Designing an antibody against a DUF4375 domain-containing protein

A lysine carries a positive charge at the end of a greasy stalk, and a binder that buries it must accommodate both. This site, on a DUF4375 domain-containing protein from Flavobacteriales, posed that problem repeatedly: a lysine-rich N-terminal stretch lay beside hydrophobic helix and loop residues. All structures and effects on binding described here came from computation, not measurement.

Target sequence: MFTIFGKKKIKEETASNIFINNLLDTIEKGFPEIAGIINDSPEFVACPNISENNSEKFLLIIIAANLQFIPEQFNNCQDDRMLDLIYSQLAKVFGVEKERLEGLIKDYQNYIAKVNLPSKNTVYGISKAIFGKYELNQFQDEYFKNMKSPNPMFLKRLDDAIDCFIWNWTGFKDKYQVTQ

Starting antibody Fv: VH: QVQLLESGGKLVKPGGSLRLSCAASGFTFSDYDMIWIRQAPGKGLEWISYITDSGSIAIYADSLMGRFTISRDNAKNSLYLQMNSLRTEDTAVYYCAREPPPRTSSGDPYISFDHWGQGTLVTVSS VL: DIVMTQSPLSLPVTPGEPASISCRSSQSLLDSNGNNYLEWYLQKPGQSPQLLIYLASNLYSGVPDRFSGSGSGTDFTLKISRVEAEDAGVYYCMQSLFFPYTFGGGTKVEIK

Predicted complex (target, then binder):
Amino acid sequence: MFTIFGKKKIKEETASNIFINNLLDTIEKGFPEIAGIINDSPEFVACPNISENNSEKFLLIIIAANLQFIPEQFNNCQDDRMLDLIYSQLAKVFGVEKERLEGLIKDYQNYIAKVNLPSKNTVYGISKAIFGKYELNQFQDEYFKNMKSPNPMFLKRLDDAIDCFIWNWTGFKDKYQVTQ
Amino acid sequence: QVQLLESGGKLVKPGGSLRLSCAASGFTFSDYDMIWIRQAPGKGLEWISYITDSGSIAIYADSLMGRFTISRDNAKNSLYLQMNSLRTEDTAVYYCAREPPPRTSSGDPYISFDHWGQGTLVTVSS
Amino acid sequence: DIVMTQSPLSLPVTPGEPASISCRSSQSLLDSNGNNYLEWYLQKPGQSPQLLIYLASNLYSGVPDRFSGSGSGTDFTLKISRVEAEDAGVYYCMQSLFFPYTFGGGTKVEIK
Repeated sequence: MFTIFGKKKIKEETASNIFINNLLDTIEKGFPEIAGIINDSPEFVACPNISENNSEKFLLIIIAANLQFIPEQFNNCQDDRMLDLIYSQLAKVFGVEKERLEGLIKDYQNYIAKVNLPSKNTVYGISKAIFGKYELNQFQDEYFKNMKSPNPMFLKRLDDAIDCFIWNWTGFKDKYQVTQ
Repeated sequence: QVQLLESGGKLVKPGGSLRLSCAASGFTFSDYDMIWIRQAPGKGLEWISYITDSGSIAIYADSLMGRFTISRDNAKNSLYLQMNSLRTEDTAVYYCAREPPPRTSSGDPYISFDHWGQGTLVTVSS
Repeated sequence: DIVMTQSPLSLPVTPGEPASISCRSSQSLLDSNGNNYLEWYLQKPGQSPQLLIYLASNLYSGVPDRFSGSGSGTDFTLKISRVEAEDAGVYYCMQSLFFPYTFGGGTKVEIK
């Protein structure tokens, strides 16, 4: 019978940097596939023709959604410290003022929540936010276009692809203890 | 039996780039986290980078983040270190080593860096 | 970062005599399960480091039993009961609990 070992300890700043680097890399490498799913969707009567370089809205949606999980994953003021570190690092990466970025991300979080009502499933909110931010209604058939509602088959296809853009804090915390 | 073999070390000029490789054999490579360690001539050992068994998480020494990138290819049993913007203080022998991943339940004994490669010399000089 | 302090820096030893090397960490390496995340390595001249002791006190397979490790928390000791010529080299301790992993500065054991 082997001894159970404790978790390796990792600083909050290091964990924040790992999260950011992995998330941004996943977005960069994965957006062409998302654009392909949108452009090749059989539910659309016209091709949206989303360029693989038109990733800014997707980037902000994915970041906004992921930051909503931080309060659920960390407590006792650790969530506030983690968010502060994440916003500081993202502001450096994007070359923008931290407070300006915080406001933009909050606006995206509010939008995701609004389009997802009454659902509380964040993955569904992401797919709906993509539909709205990329103005995809105009490419639907007349039935869905007139309803101003995404085709459920289109949303399902996006939902299946979106899961890999959600950072697995639970799995991370199973292996590592995040410490100050 | 268990073998780790570094390669790719050579003389490069400051500002240059170099990719090191570590070939693994004699064990299930994909079950292990992998590490790079370096040793400047006449100096001590310095841990520089770590990558999980799946490749999903990479950790770097603070001053090296952004210049070096660790990666692995489990199909090829290979570990890599991409080094960019090289400086004279990066001159060192570079070793790879293995480590069992962190566990939440009981398993094989946890033994860090039980096997090291022979090292590959990187010289950064004008 | 966790600072690992070894003493002495240099240790001349007569063959057959005992040797003792100290390693101190700036924070406790003991986890809640009773494990001390400290390793000892020997680097012989011209060679890669080799593992001697893992988790503070466990002798690695194939290492002679004249080597032993002890200590807990912040203070650790490597002992060689009877030094042999082949034991010459630089001894390093390393902590493996906190990222980044950190090494001691080394202790050079020389045979007089």

Residues are numbered sequentially along each chain, without an antibody numbering scheme. At the start, CDR-H3 and CDR-L3 surrounded target Lys8, CDR-L1 met the backbone just before it, and CDR-H2 covered target Ile10, Ile18, Phe172 and Tyr176. Each variant was made from, and compared with, the best design so far, called the working design.

1. With light-chain F98D, the binder was predicted to bind much worse. Phe98, in CDR-L3, had rested against target Lys9, whereas the aspartate variant could not be placed reliably. A carboxylate near lysine looks attractive, but the ring probably offered the lysine's stalk a surface that aspartate could not.

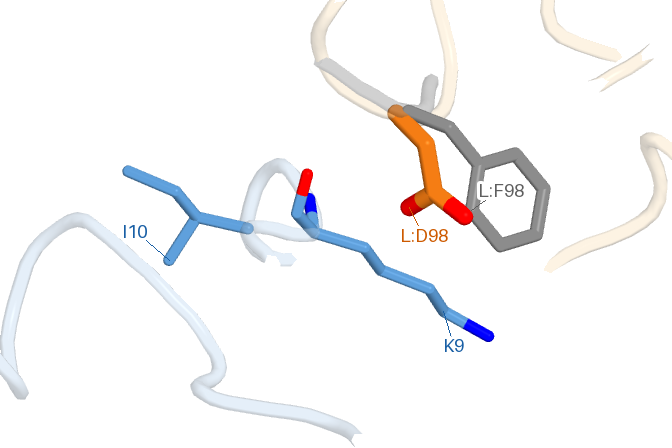
Light-chain F98D, laid onto the earlier pose, near target Lys9 and Ile10, with the old side chain gray, the new one orange and target residues blue. In every panel, a dashed line is a polar contact in that particular model; the description keeps to bonds found in a majority of the models.

2. Introduced into the working design, heavy-chain I59S produced a large loss in predicted binding. Ile59, in CDR-H2, had nestled against target Ile10 and Ile18. The variant's pose was uncertain, but a small polar serine would plausibly leave that hydrophobic patch uncovered.

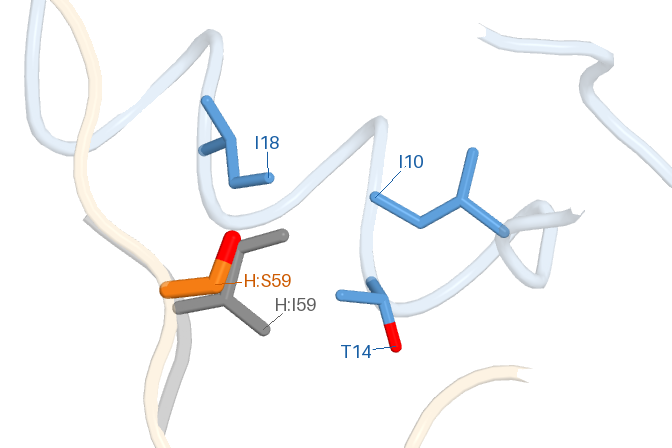
Heavy-chain I59S, laid onto the earlier pose, near target Ile10, Thr14 and Ile18.

3. The predicted outlook for light-chain L97M was strongly negative. Methionine kept this CDR-L3 position's backbone hydrogen bond with target Lys9 but lost leucine's packing against it, and light-chain Tyr101 lost its hydrogen bond to target Lys8. The longer side chain may have disturbed the loop, though these changes hardly explained so large a drop.

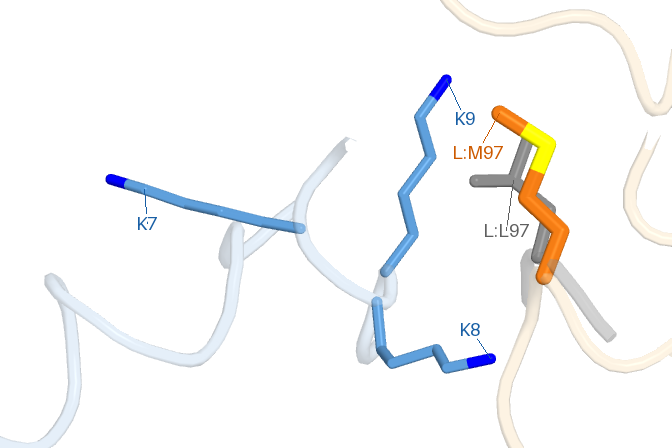
Light-chain L97M beside target Lys7, Lys8 and Lys9.

4. In silico, heavy-chain I59F sharply lowered the expected affinity. No dependable pose emerged to replace isoleucine's fit against target Ile10 and Ile18. With both serine and phenylalanine failing, the position seemed to need the right size and shape as well as hydrophobicity.

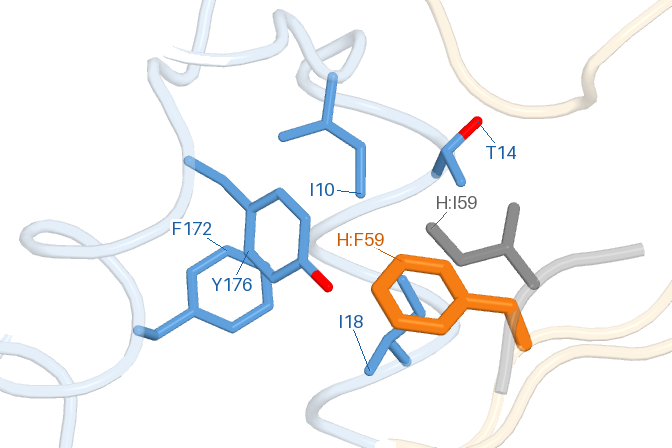
Heavy-chain I59F among target Ile10, Thr14, Ile18, Phe172 and Tyr176.

5. The variant combining light-chain N33G and F99Y was computed to be strongly affinity-reducing. In CDR-L1, glycine gave up Asn33's hydrogen bond to the target Ile4 backbone. In CDR-L3, Tyr99 kept phenylalanine's contacts with target Lys8, Lys9 and Tyr176 and also reached Ile10, which heavy-chain Ile59 no longer touched. At target Lys11, a hydrogen bond from light-chain Gln27 replaced the salt bridge from light-chain Asp1. Either mutation could have been responsible.

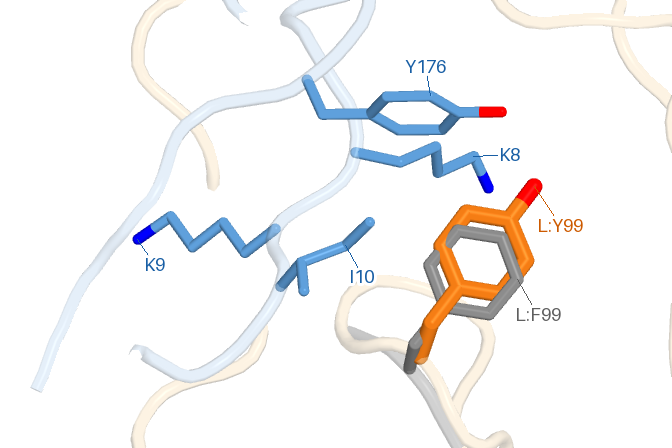
Light-chain F99Y with target Lys8, Lys9, Ile10 and Tyr176.

6. Once the binder acquired heavy-chain P102L, the modelled complex was more stable. Pro102, in CDR-H3, had lain against target Lys8, Lys175 and Tyr176; leucine lay against Phe5, Lys7 and Lys8 instead. Its branched side chain probably suited the aromatic ring and lysine stalks of the N-terminal stretch. This variant became the working design.

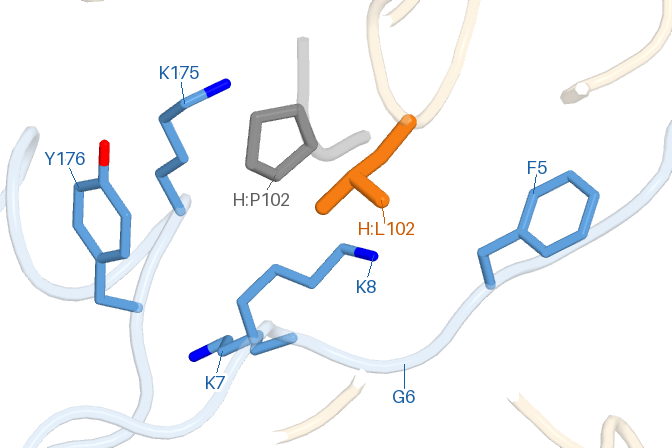
Heavy-chain P102L with target Phe5 to Lys8, Lys175 and Tyr176.

7. When light-chain Y37F and S96D were made together, the binder was predicted to bind better. Position 37, in CDR-L1, traded a hydrogen bond to the target Gly6 backbone for packing against Phe5 and Lys8. Asp96, in CDR-L3, kept serine's backbone hydrogen bond to target Lys8 and added a salt bridge. The pair appeared to serve both the stalk and the charge of that lysine, although their contributions were not separated. Both were carried forward.

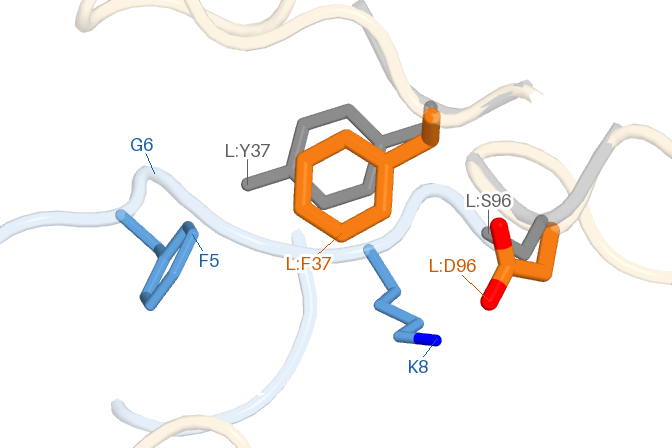
Light-chain Y37F and S96D around target Phe5, Gly6 and Lys8.

8. Introduced into this newer working design, light-chain F98D again produced a large predicted loss. Asp98 left target Lys9, touching Lys11 and hydrogen-bonding to Thr14. Meanwhile heavy-chain Ile59 lost target Ile10, and heavy-chain Ser56 lost its backbone hydrogen bond to target Asn22. The new polar contact apparently could not pay for a loosened CDR-H2.

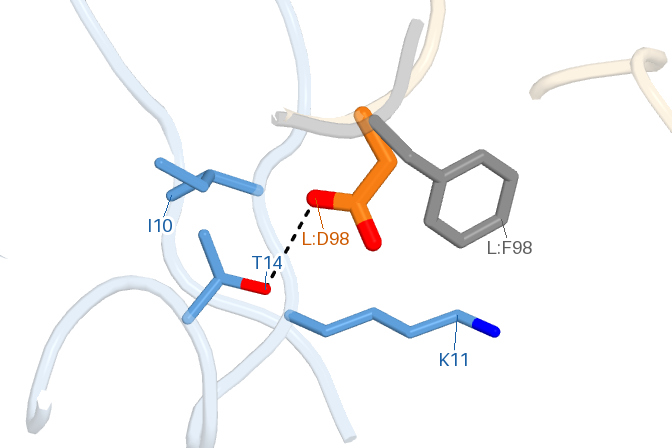
Light-chain F98D, with the old binder laid onto the new pose, near target Ile10, Lys11 and Thr14.

9. For light-chain F98W, the predicted outlook was negative. Tryptophan kept the contact with target Lys9 and reached Thr179, while light-chain Phe99 gained target Ile10. However, heavy-chain Ser56, Ile57 and Ile59 let go of target Asn22, Ile18 and Ile10, respectively. The larger ring may have shifted the target away from CDR-H2.

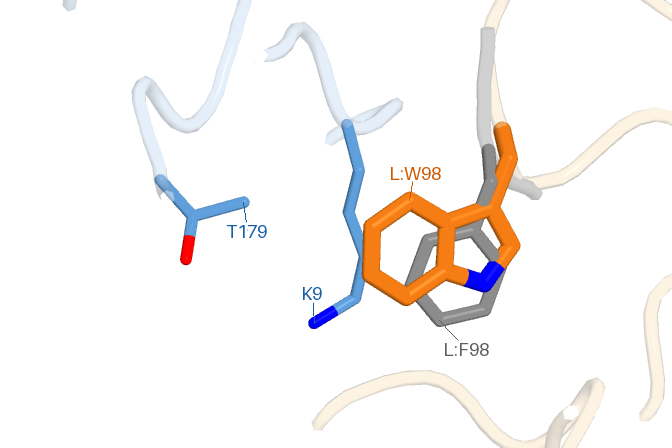
Light-chain F98W beside target Lys9 and Thr179.

10. In silico, heavy-chain Y110H with light-chain D31S greatly lowered the expected affinity. Tyr110, in CDR-H3, had contacted target Phe5 and Lys8, hydrogen-bonding to the latter, and Asp31, in CDR-L1, had bonded to the target Gly6 backbone. The variant adopted a different pose, with His110 bonded to target Arg100 and Ser31 to target Glu97. This suggested a weakened hold on the original site, attributable to neither mutation alone.

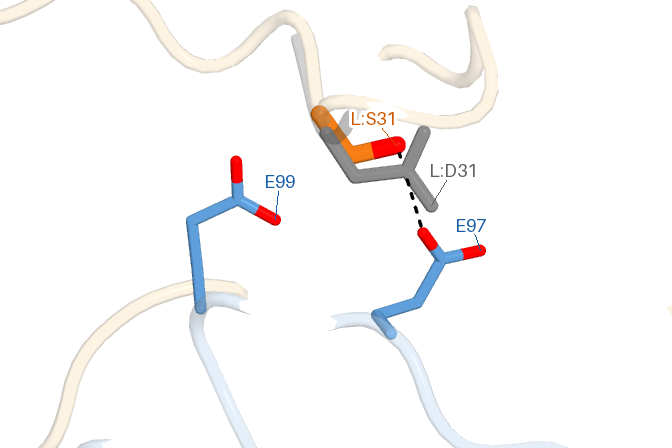
Light-chain D31S, with the old binder laid onto the new pose, near target Glu97 and Glu99.

11. The variant pairing heavy-chain A58L with light-chain F98W was computed to be affinity-reducing. In CDR-H2, Ala58 had only grazed target Ile18, while Leu58 made a backbone hydrogen bond to target Asn22. Trp98 extended from target Lys9 to Lys11 and Thr179. The CDR-H2 contacts lost with F98W alone disappeared again, so leucine evidently offered no rescue.

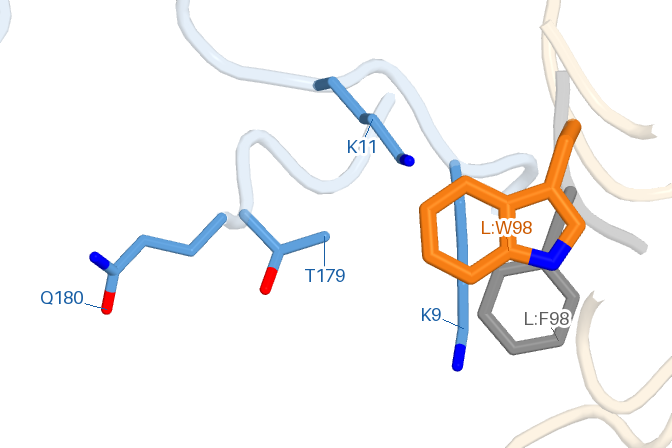
Light-chain F98W with target Lys9, Lys11, Thr179 and Gln180.

12. With light-chain F37W and D96Y, the modelled complex was far less stable. Trp37 touched target Gly6 and Lys8 but no longer Phe5, and Tyr96 lost both of aspartate's bonds to Lys8. Heavy-chain Tyr110 also released Lys8, and heavy-chain Leu102 released Phe5. The two bulkier side chains probably crowded the lysine's pocket while removing a countercharge.

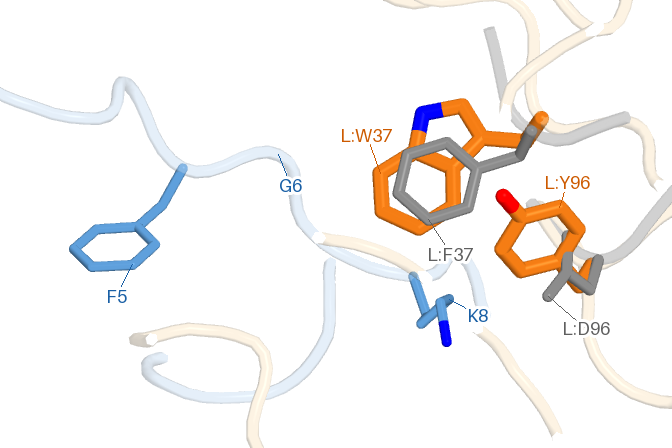
Light-chain F37W and D96Y around target Phe5, Gly6 and Lys8.

13. When light-chain S32N was made, the binder was predicted to bind about equally well. Ser32, in CDR-L1, had merely brushed target Gly6, and asparagine did the same to target Gln177, as would fit a peripheral position. The working design was unchanged.

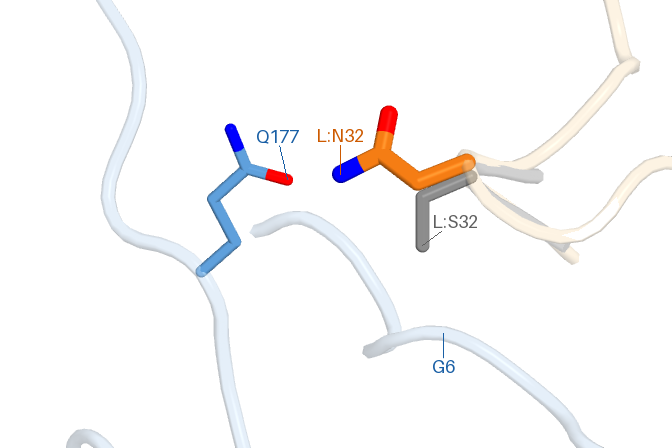
Light-chain S32N near target Gly6 and Gln177.

14. Introduced into the working design, heavy-chain T52D produced a gain in predicted binding. Thr52, in CDR-H2, had scarcely reached target Tyr176, whereas aspartate formed a salt bridge with target Lys175, as did the neighbouring heavy-chain Asp53. Heavy-chain Ile57 gained target Trp167, and heavy-chain Leu102 formed a backbone hydrogen bond with target Phe5. Light-chain Asp31 lost its hold on target Gly6, and light-chain Asn33 its packing against Ile4, but pairing the lysine's charge probably helped outweigh this. The mutation was kept.

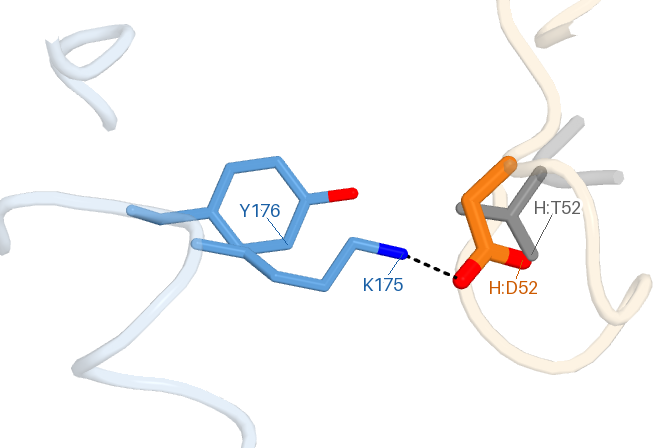
Heavy-chain T52D beside target Lys175 and Tyr176.

15. The predicted outlook for light-chain F98Y with Y101V was neutral. Tyr98 covered target Lys9 as phenylalanine had, while Val101, also in CDR-L3, abandoned tyrosine's hydrogen bond and packing with target Lys8. Heavy-chain Tyr110 lost packing against Lys8, and heavy-chain Asp33 replaced Asp52 at target Lys175. Lys8's remaining partners may have sufficed, or the mutations may have offset each other. Neither was kept.

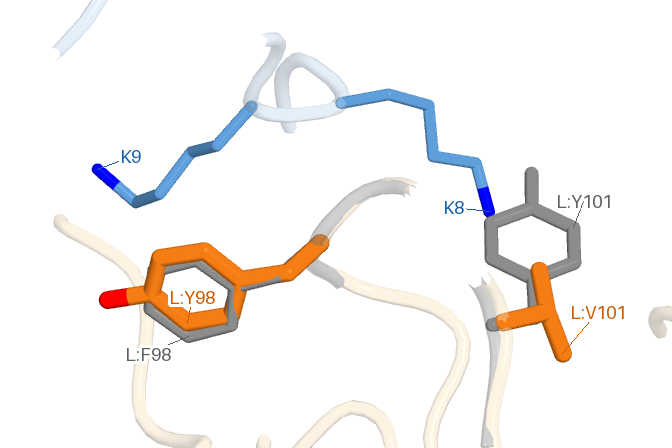
Light-chain F98Y and Y101V near target Lys8 and Lys9.

16. In silico, light-chain L97A left the expected affinity about the same and was not adopted. Alanine lost the packing against target Lys9 but kept the backbone hydrogen bond. Light-chain Asp31 gained a salt bridge to Lys9, and light-chain Phe37 settled against target Lys8, perhaps compensating. Methionine's earlier penalty might therefore have reflected its shape, or the different background, more than lost packing.

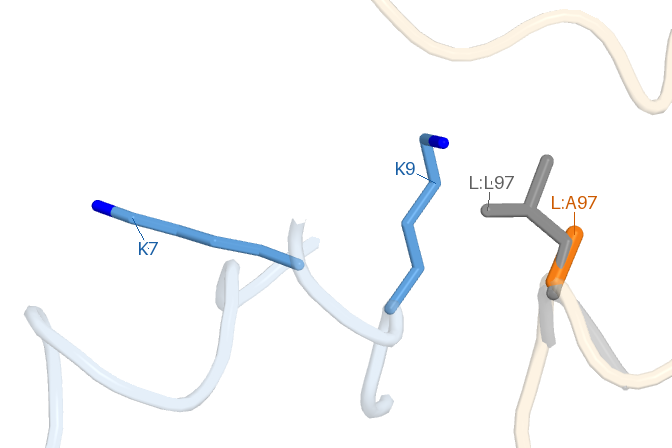
Light-chain L97A beside target Lys7 and Lys9.

17. The light-chain N33Y variant was computed to be affinity-neutral and was not retained. Tyrosine kept asparagine's contacts with target Phe5 and Gly6, and exchanged the hydrogen bond to the Ile4 backbone for packing against that residue. Added surface seemed to balance the lost bond.

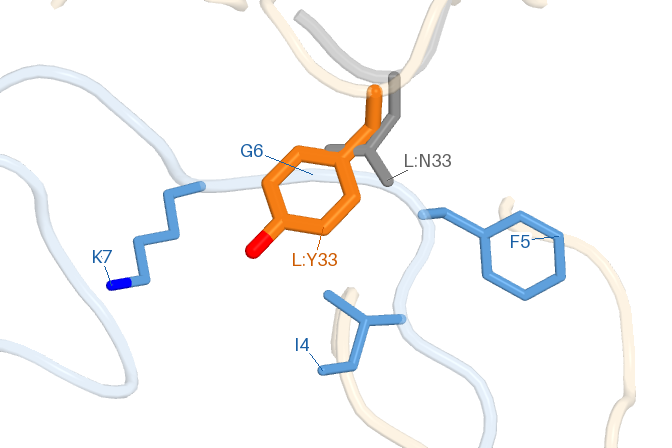
Light-chain N33Y along target Ile4, Phe5, Gly6 and Lys7.

The best design overall was variant 14, carrying heavy-chain T52D and P102L with light-chain Y37F and S96D. Its interface was modelled with confidence, and its predicted binding was far better than the starting design's.

Final design: VH: QVQLLESGGKLVKPGGSLRLSCAASGFTFSDYDMIWIRQAPGKGLEWISYIDDSGSIAIYADSLMGRFTISRDNAKNSLYLQMNSLRTEDTAVYYCAREPPLRTSSGDPYISFDHWGQGTLVTVSS VL: DIVMTQSPLSLPVTPGEPASISCRSSQSLLDSNGNNFLEWYLQKPGQSPQLLIYLASNLYSGVPDRFSGSGSGTDFTLKISRVEAEDAGVYYCMQDLFFPYTFGGGTKVEIK

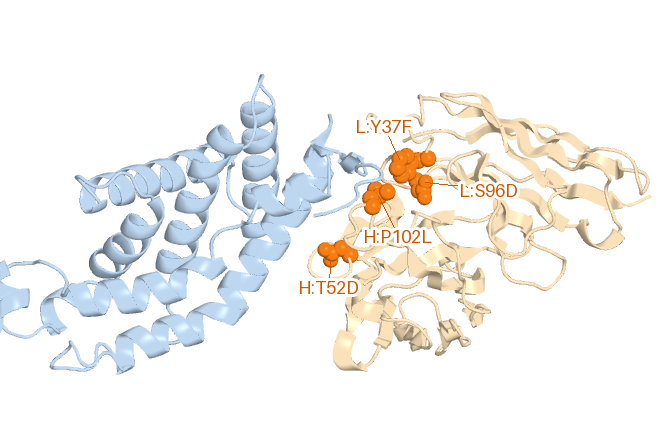
The whole final complex, with the target pale blue, the binder pale orange and the side chains that differ from the start as orange spheres.

The predictions favored a binder that enclosed target Lys8, with acids at light-chain 96 and heavy-chain 99 for its charge and hydrophobic neighbours, including heavy-chain Leu102 and Tyr110 and light-chain Phe99, for its stalk. They also favored an acid at heavy-chain 52 facing target Lys175. At target Lys9, they preferred a ring of phenylalanine's size at light-chain 98, alongside backbone hydrogen bonds from light-chain 97 and 99. The patch at target Ile10 and Ile18 was best served by isoleucine at heavy-chain 59, next to heavy-chain Ile57. Light-chain 32 and 33 allowed some latitude.

The predictions disfavored aspartate or tryptophan at light-chain 98, methionine at light-chain 97, serine or phenylalanine at heavy-chain 59, and enlarging light-chain 37 and 96 together. They also warned against the paired changes at light-chain 33 and 99, and at heavy-chain 110 and light-chain 31. Above all, variants that gained a local contact while pulling CDR-H2 off its hydrophobic patch were consistently predicted to bind worse.